# Reading a minibinder's interface with a Rieske domain protein

The binder covers a surface made mostly of loops on a Rieske domain-containing protein from Flavobacteriia. Exposed backbone and hydrophobic side chains lie there beside a few charged residues.

Target sequence: MRKAFIISVLFIALSCASDDDARNNPFLVNLAFQVELNTNLPQYGALNFPGNFVVVNSGGLRGFVIYHPGNSQYFAYELSDPNHSPNECSKMTVSGITASCPCTDDNNEYSIFNGQPTQGGGQYGLKAYRVERSGNIIRVFN

Starting binder, a helical design of 75 residues: QSFFEKIRRLIRFLRQNPNPTEDEFEQVIELMRIRYDEEMEEAEERGDEEYYEEVERFFRKKMRKLLRLLRKVLQ

This is the structural model for those sequences.
Amino acid sequence: MRKAFIISVLFIALSCASDDDARNNPFLVNLAFQVELNTNLPQYGALNFPGNFVVVNSGGLRGFVIYHPGNSQYFAYELSDPNHSPNECSKMTVSGITASCPCTDDNNEYSIFNGQPTQGGGQYGLKAYRVERSGNIIRVFN
Amino acid sequence: QSFFEKIRRLIRFLRQNPNPTEDEFEQVIELMRIRYDEEMEEAEERGDEEYYEEVERFFRKKMRKLLRLLRKVLQ
């Protein structure tokens, strides 16, 4: 019984380690970073309540949005448009559950709920970052 | 994460990559330029001339370093 549990845990860990396609994007370099968000601070307190997001302007390439849909889940996405190489117009803005690229040569929009394109002709979804919560600290990293 | 740390991380990405492509160099240069322009605008809005000059000197130094790294890779 305990041996079967250990084997199951090992398989889960190996699967997570091989999820390179979700984080590999030909337009965006894969930059290592770590940011800690203390949810006791006013700027991050909204993340304790379902349906809220916070834009964080540090970490990643152009910052990230972190979204709390509920059920102790957190999704973090890069704000550089995944269907552009970074340029002066390609940092996305977030309104509601939509991230939008302000570049005038496309109409790219994405859901921050699942990272998928909702408008525009881009092939790639949002570049996702890892999120882990321990007590009052949410850690976002790549 | 300070402006200086953000720039250092971008350069580290290139230094730790055994075979950086021209695309990767271009992307890092563009990201560095974007962050520099943003930081200089903020320093200007605050009227913080000492910080403005510090950021400018740091950026020039790091850009020279990056160009020397690029020259070594192309040789």
């Amino acid at each position: 019984m305990r041996k079967a549990f250990i084997i199951s845990v090992l398989f889960i860990a190996l699967s997570c380690a091989s999820d390179d396609d979700a984080r590999n994007n030909p337009f965006l370099v894969n930059l290592a970073f770590q940011v800690e968000l203390n949810t006791n601070l006013p700027q991050y307190g909204a993340l304790n309540f379902p349906g809220n997001f916070v834009v964080v302007n540090s970490g990643g390439l152009r910052g990230f949005v972190i979204y709390h849909p509920g059920n102790s889940q957190y999704f973090a996405y890069e704000l550089s448009d995944p269907n552009h190489s970074p340029n002066e117009c390609s940092k996305m803005t977030v309104s509601g559950i939509t991230a939008s690229c302000p570049c005038t040569d496309d109409n790219n929009e994405y859901s921050i709920f699942n990272g998928q394109p909702t408008q525009g002709g881009g092939q790639y979804g949002l570049k996702a970052y890892r999120v882990e919560r321990s007590g009052n600290i949410i850690r976002v990293f790549n | 994460q300070s402006f200086f740390e953000k720039i250092r991380r971008l350069i580290r990405f290139l230094r730790q990559n055994p075979n950086p492509t021209e695309d990767e160099f271009e992307q890092v240069i563009e990201l560095m330029r974007i962050r520099y322009d943003e930081e200089m605008e903020e320093a200007e809005e605050r009227g913080d001339e000492e910080y403005y000059e510090e950021v400018e000197r740091f950026f020039r130094k790091k850009m020279r370093k990056l160009l020397r790294l690029l020259r070594k890779v192309l040789q």

Helix 1 of the binder rests on the target's Val29, Leu31 and Ser58, while helix 2 runs from the target's Phe27 past Leu61 and Pro86 to Arg62 and Glu88. All structures and binding effects here are computed predictions, not experimental measurements. Each variant is built on and compared with the baseline, the best design so far.

## 1. K6H+R35N

Does K6H+R35N sacrifice binding strength? No, predicted strength improves. On helix 1, Lys6 rests against the target's Ser58, whereas His6 packs on the target's Leu61 and hydrogen-bonds to its backbone. On helix 2, Asn35 gives up Arg35's hydrogen bonds to that same loop. The compact histidine ring may more than repay the loss, though neither change is tested alone. This variant becomes the baseline.

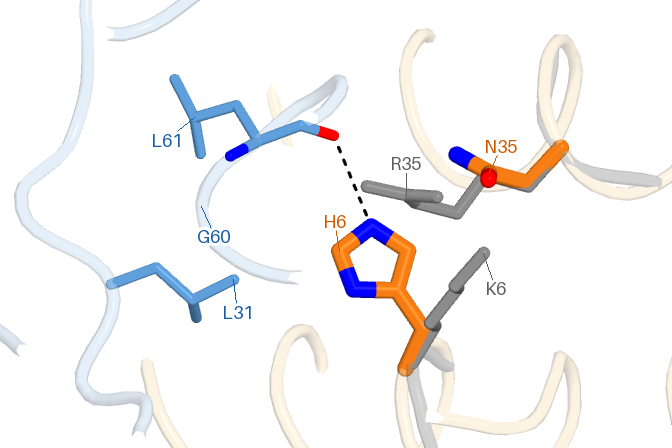
K6H+R35N near the target's Leu31, Gly60 and Leu61, with old side chains gray, new ones orange and target residues blue. Only one of the repeated predictions is pictured each time, with dashes for its possible hydrogen bonds; the description keeps to bonds found in a majority of the models.

## 2. F13H+I34A

Does F13H+I34A strengthen binding to the target? No, predicted binding gets weaker. The binder's Phe13 covers the target's Val29 and Asn30, but the more polar His13 meets the target's Leu31 instead, and the pose shifts. Ala34 still reaches the target's Arg62 and Asn87, and adds Pro86, with much less side chain. Losing hydrophobic bulk is a plausible cause, and the baseline stays.

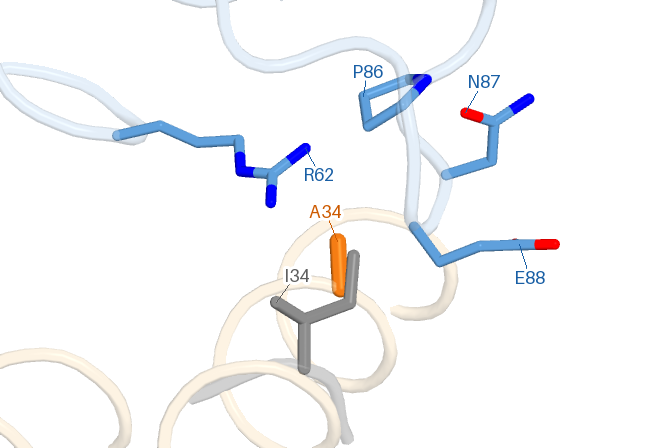
I34A beside the target's Arg62, Pro86, Asn87 and Glu88.

## 3. Q1A+L10Q

Say we introduce Q1A+L10Q: what happens to binding? It is predicted to decrease. The binder's terminal Gln1 hydrogen-bonds to the backbone of the target's Gln34 and packs on Val35, and alanine does neither. On helix 1, Gln10 only grazes the target's Leu31, where Leu10 packs against it. The pose shifts, perhaps because a polar amide is a poor partner for leucine. Neither change is kept.

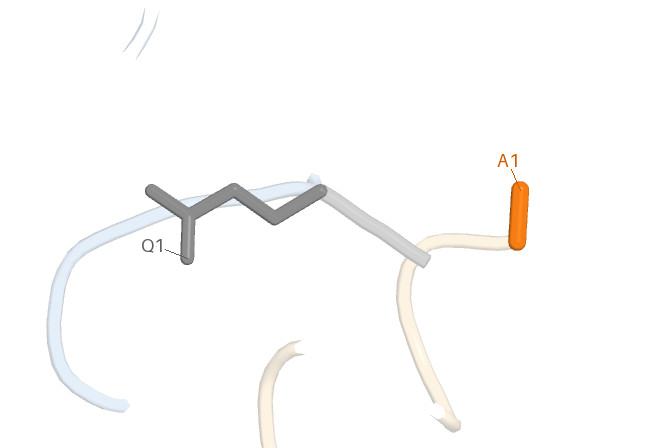
Q1A, with no target residue close enough to be drawn.

## 4. E26D+L70K

Suppose E26D+L70K were introduced: what would happen to binding? Probably little at all, by the prediction. Position 26 on helix 2 and position 70 on helix 3 have no lasting contact with the target before or after, which may explain the tolerance. The baseline stands.

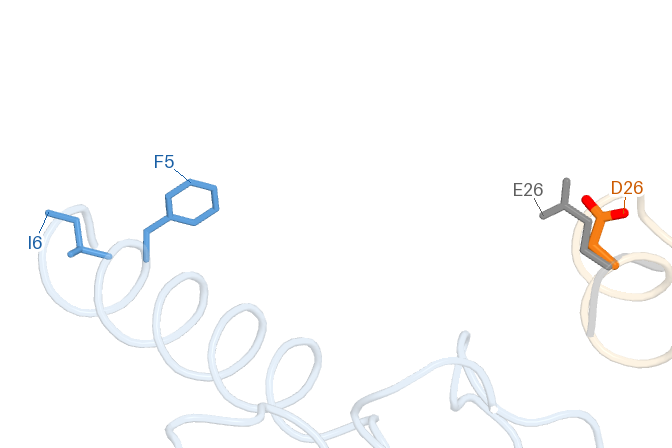
E26D with the target's Phe5 and Ile6.

## 5. E26D+R33L+E38D

Is E26D+R33L+E38D harmful or helpful? Very harmful to predicted binding, apparently. The contacts do not explain it: binder positions 26 and 33 have no steady partner in either design, and Asp38 keeps Glu38's salt bridge to the target's Arg62. Since E26D was just tolerated, suspicion falls on the other two changes. All three are dropped.

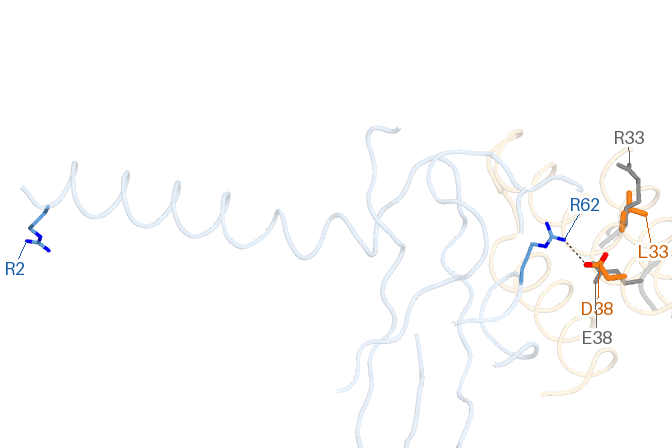
E38D+R33L with the target's Arg2 and Arg62.

## 6. Q27Y+L31F

Does Q27Y+L31F sacrifice binding strength? Yes, the predicted strength falls. The binder's Gln27, on helix 2, hydrogen-bonds to the backbone of the target's Phe27 and Val29. Tyrosine packs nearby but makes neither bond. The binder's Phe31 keeps leucine's contacts with the target's Leu61, Arg62 and Pro86 and adds Ser80. Extra aromatic surface seems not to replace an amide matched to exposed backbone, and the baseline holds.

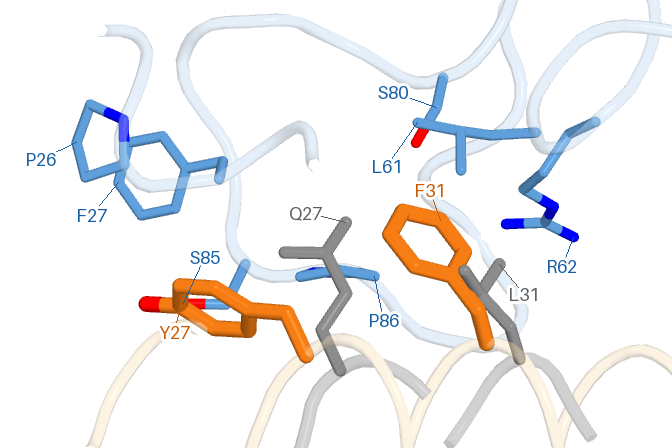
Q27Y+L31F among the target's Pro26, Phe27, Leu61, Arg62, Ser80 and Pro86.

## 7. R9M+L10Q+E22R

Does R9M+L10Q+E22R strengthen binding? No, modelled binding weakens. Met9 packs on the target's Phe33, where Arg9 lies on the target's Leu31, and binder position 22 stays out of contact. This time Gln10 keeps the Leu31 contact and hydrogen-bonds to the target's Leu61 backbone, yet the pose shifts again. Both variants carrying L10Q fare worse, which suggests a preference for leucine without proving it. Nothing is carried forward.

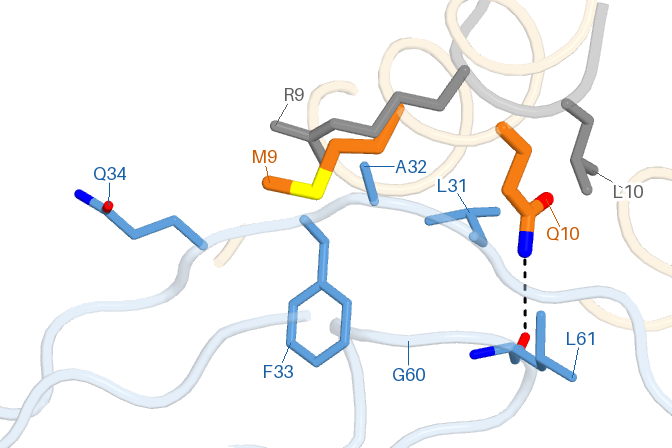
R9M+L10Q near the target's Leu31, Phe33 and Leu61.

## 8. F13L+E24D+L70F

If we make F13L+E24D+L70F, what happens to binding? Predicted binding drops sharply. No reliable pose emerges, so the new contacts cannot be read. In the baseline, the binder's Phe13 and Glu24 both lie against the target's Val29, while Leu70 is away from the interface. Smaller side chains may leave that valine poorly covered, or Phe70 may disturb the binder's fold. The variant is set aside.

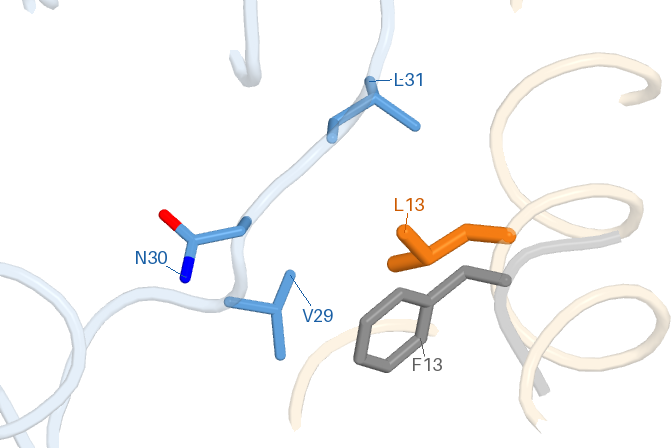
F13L beside the target's Val29, Asn30 and Leu31.

## 9. R9Y+E22P+E26Q

Suppose the binder carried R9Y+E22P+E26Q: how would it bind? Probably more weakly, according to the model. Like methionine before it, Tyr9 trades the target's Leu31 for Phe33. Binder positions 22 and 26 still make no steady contact, though a proline could alter helix 2. The cause is unresolved, and the baseline is unchanged.

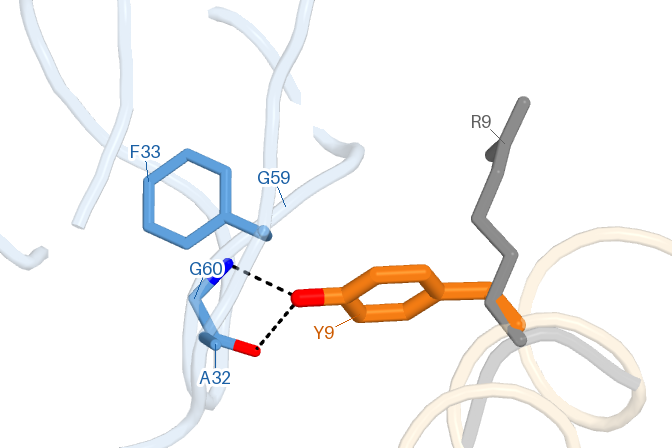
R9Y near the target's Ala32, Phe33, Gly59 and Gly60.

## 10. I7L+I34L+F59Y

Is I7L+I34L+F59Y harmful or helpful? Helpful, as computed. Leu34 keeps isoleucine's contacts with the target's Arg62 and Asn87 and extends to Pro86 and Glu88. Branching farther from the backbone may fit this hollow better, and leucine also favors a helix. The binder's His6 and Asn35 gain hydrogen bonds to the target's Gly60 and Leu61 backbone, respectively. Leu7 and Tyr59 stay off the target but could contribute through the fold. All three changes enter the baseline.

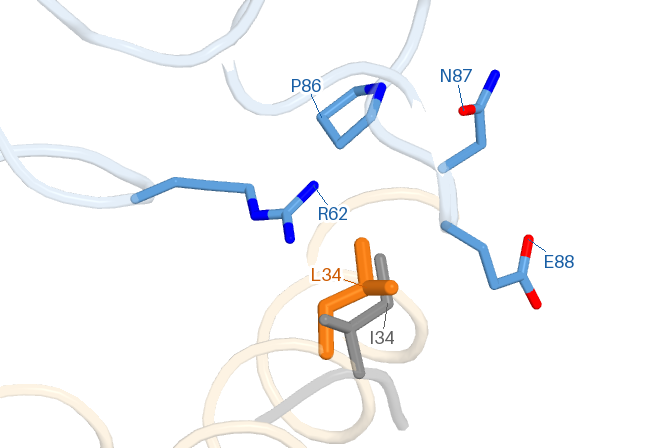
I34L against the target's Arg62, Pro86, Asn87 and Glu88.

## 11. R9N+L34E

Does R9N+L34E cost binding strength? Yes, strength is predicted to fall. Asn9 only brushes the target's Leu31 and Phe33, on which Arg9 now packs. Glu34 hydrogen-bonds to the backbone of the target's Glu88, but it loses Pro86 and brings one negative charge close to another. The binder's Arg33 also loses the salt bridge it makes to Glu88 in this baseline. Repulsion is a reasonable suspect, and the pair is not kept.

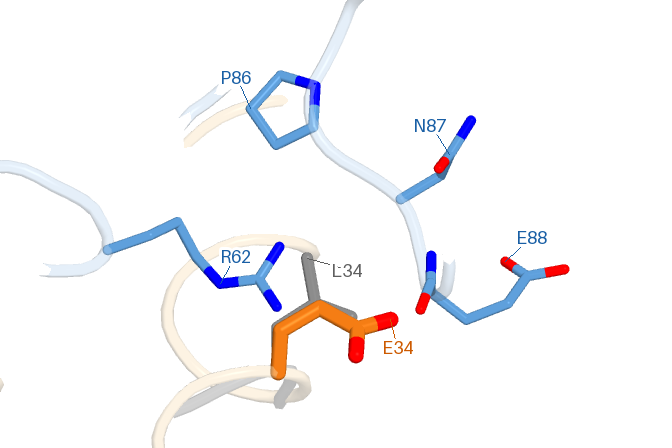
L34E beside the target's Arg62, Pro86, Asn87 and Glu88.

## 12. L10W+N35D

Does L10W+N35D strengthen binding? No, predicted binding gets far weaker. Trp10 reaches the target's Leu61 as well as Leu31, but the binder's Arg9 and Phe13 lose packing, as though crowded by the large ring. Asp35 loses asparagine's hydrogen bond to the target's Leu61 backbone, possibly because a carboxylate cannot donate one. The baseline remains.

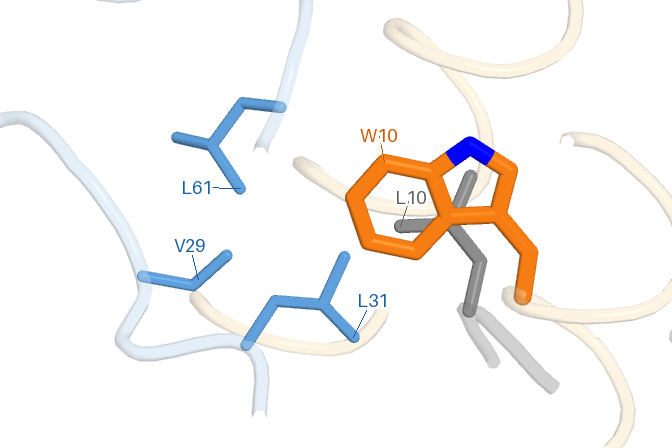
L10W near the target's Val29, Leu31 and Leu61.

## 13. E24Y+L31M

Say we introduce E24Y+L31M: what happens to binding? It decreases greatly in the prediction. Tyr24 packs on the target's Val29, which Glu24 now hardly reaches, and the binder's Met31 keeps the target's Leu61 and Pro86 but loses Arg62. Meanwhile, the binder's Gln27 loses its hydrogen bond to the target's Phe27 and its packing on Leu28. Either change might unsettle helix 2, and neither is retained.

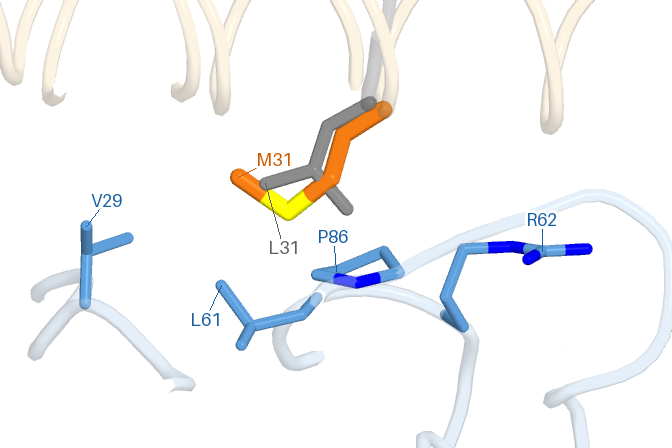
L31M among the target's Val29, Leu61, Arg62 and Pro86.

## 14. E30Y+E38K

Suppose E30Y+E38K were introduced: what would binding do? It would be expected to weaken greatly. Tyr30 removes a negative charge near the target's Glu88, packs on Pro86 and Asn87, and adds backbone hydrogen bonds. However, Lys38 loses Glu38's salt bridges to the target's Arg62 and Lys91, and the binder's Arg33 loses its bridge to Glu88. A positive charge facing two others may outweigh whatever tyrosine offers. The baseline stays.

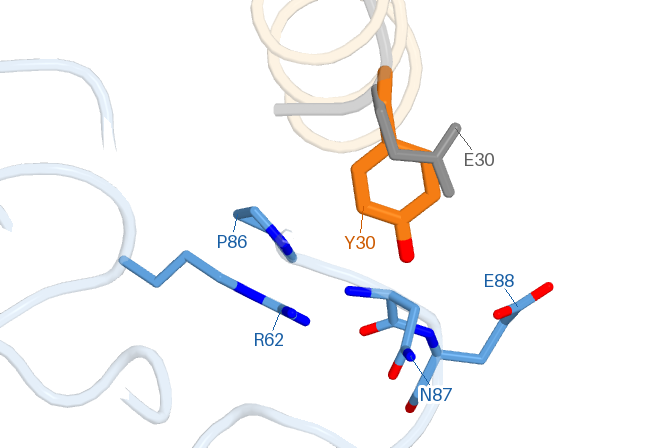
E30Y beside the target's Arg62, Pro86, Asn87 and Glu88.

## 15. E24F+R33I

Is E24F+R33I harmful or helpful? Strongly harmful, the prediction says. Phe24 packs on the target's Val29, but Ile33 cannot replace arginine's salt bridge to the target's Glu88. That bridge may not be the whole story, because the variant with Leu33 fared badly when there was no steady bridge to lose. An aromatic at binder position 24 has also now accompanied two large losses. Both changes are discarded.

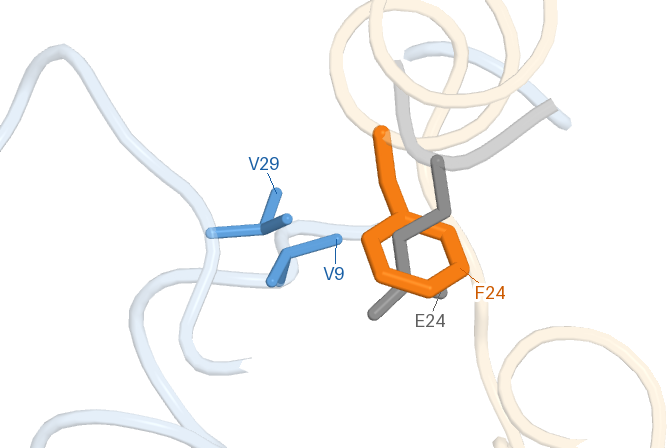
E24F with the target's Val9 and Val29.

## 16. R9N+R12N

Does R9N+R12N sacrifice binding strength? No, modelled strength improves. On helix 1, Asn9 packs on the target's Leu31 but lets go of Phe33, and position 12 has no steady contact either way. The binder's Gln1 and His6 settle against the target's Ser58, and Gln1 also reaches Val35. Shedding two long, charged side chains may help this end seat. The result also points to L34E as the likelier problem in variant 11. This becomes the baseline.

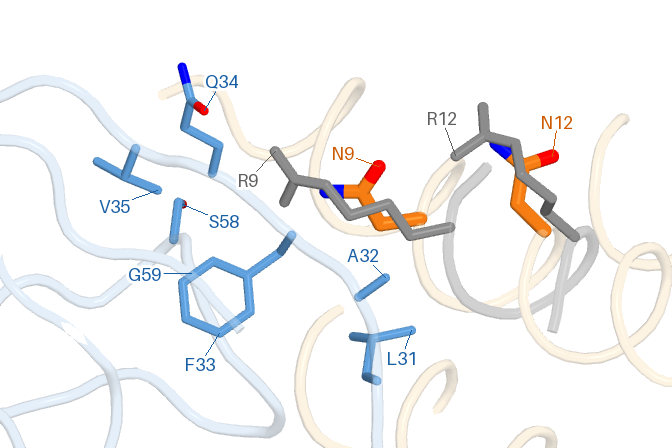
R9N+R12N near the target's Leu31, Phe33, Val35 and Ser58.

## 17. L34F+D37E+E38F

Does L34F+D37E+E38F strengthen binding? No, predicted binding stays about the same. Phe34 covers the same target residues as leucine, and Glu37, like aspartate, sits near the target's negative Glu88. Phe38 exchanges the salt bridges to the target's Arg62 and Lys91 for packing on Asn57. Those bridges therefore look replaceable, at least in this combination. The baseline is kept.

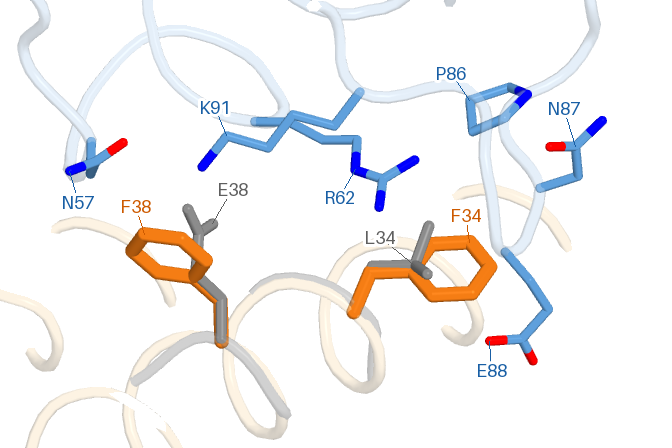
L34F+E38F near the target's Asn57, Arg62, Pro86, Glu88 and Lys91.

## What this target wants

The best design is variant 16, which carries K6H+I7L+R9N+R12N+I34L+R35N+F59Y. It has a confidently modelled interface and is predicted to bind far better than the starting design.

Final binder: QSFFEHLRNLINFLRQNPNPTEDEFEQVIELMRLNYDEEMEEAEERGDEEYYEEVERFYRKKMRKLLRLLRKVLQ

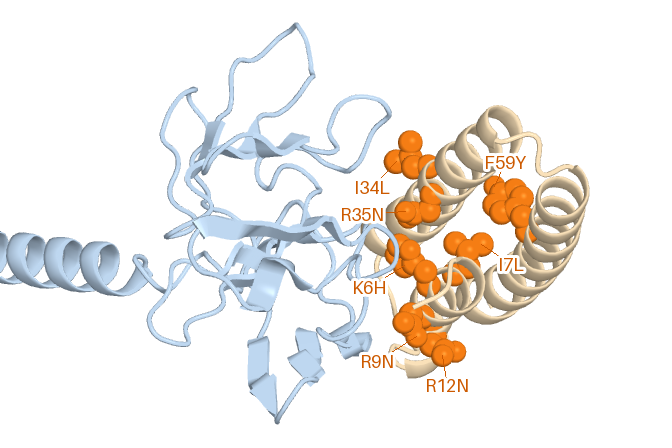
The final complex, with the target pale blue, the binder pale orange and side chains that differ from the start as orange spheres.

Because the changes come in groups, each preference is an inference. On helix 1, the predictions favor His6 for hydrogen bonds to the target's Gly60 and Leu61 backbone, with Leu10 and Phe13 as hydrophobic cover for the target's Leu31 and Val29. Asparagines at binder positions 9 and 12 are favored as a pair.

On helix 2, they favor the amides of Gln27 and Asn35 facing exposed target backbone. They also favor leucines at binder positions 31 and 34 against the target's Arg62 and Pro86, with phenylalanine tolerated at 34. The binder's Arg33 and Glu38 complement the target's Glu88 and its Arg62 and Lys91, although Phe38 can stand in within one combination.

The predictions argue against glutamine or tryptophan at binder position 10, smaller residues at 13, aromatics at 24 or 27, aliphatic replacements at 33, alanine or glutamate at 34, aspartate at 35, and lysine or aspartate at 38. Above all, they discourage adding bulk at the expense of hydrogen bonds to the target's loop backbone.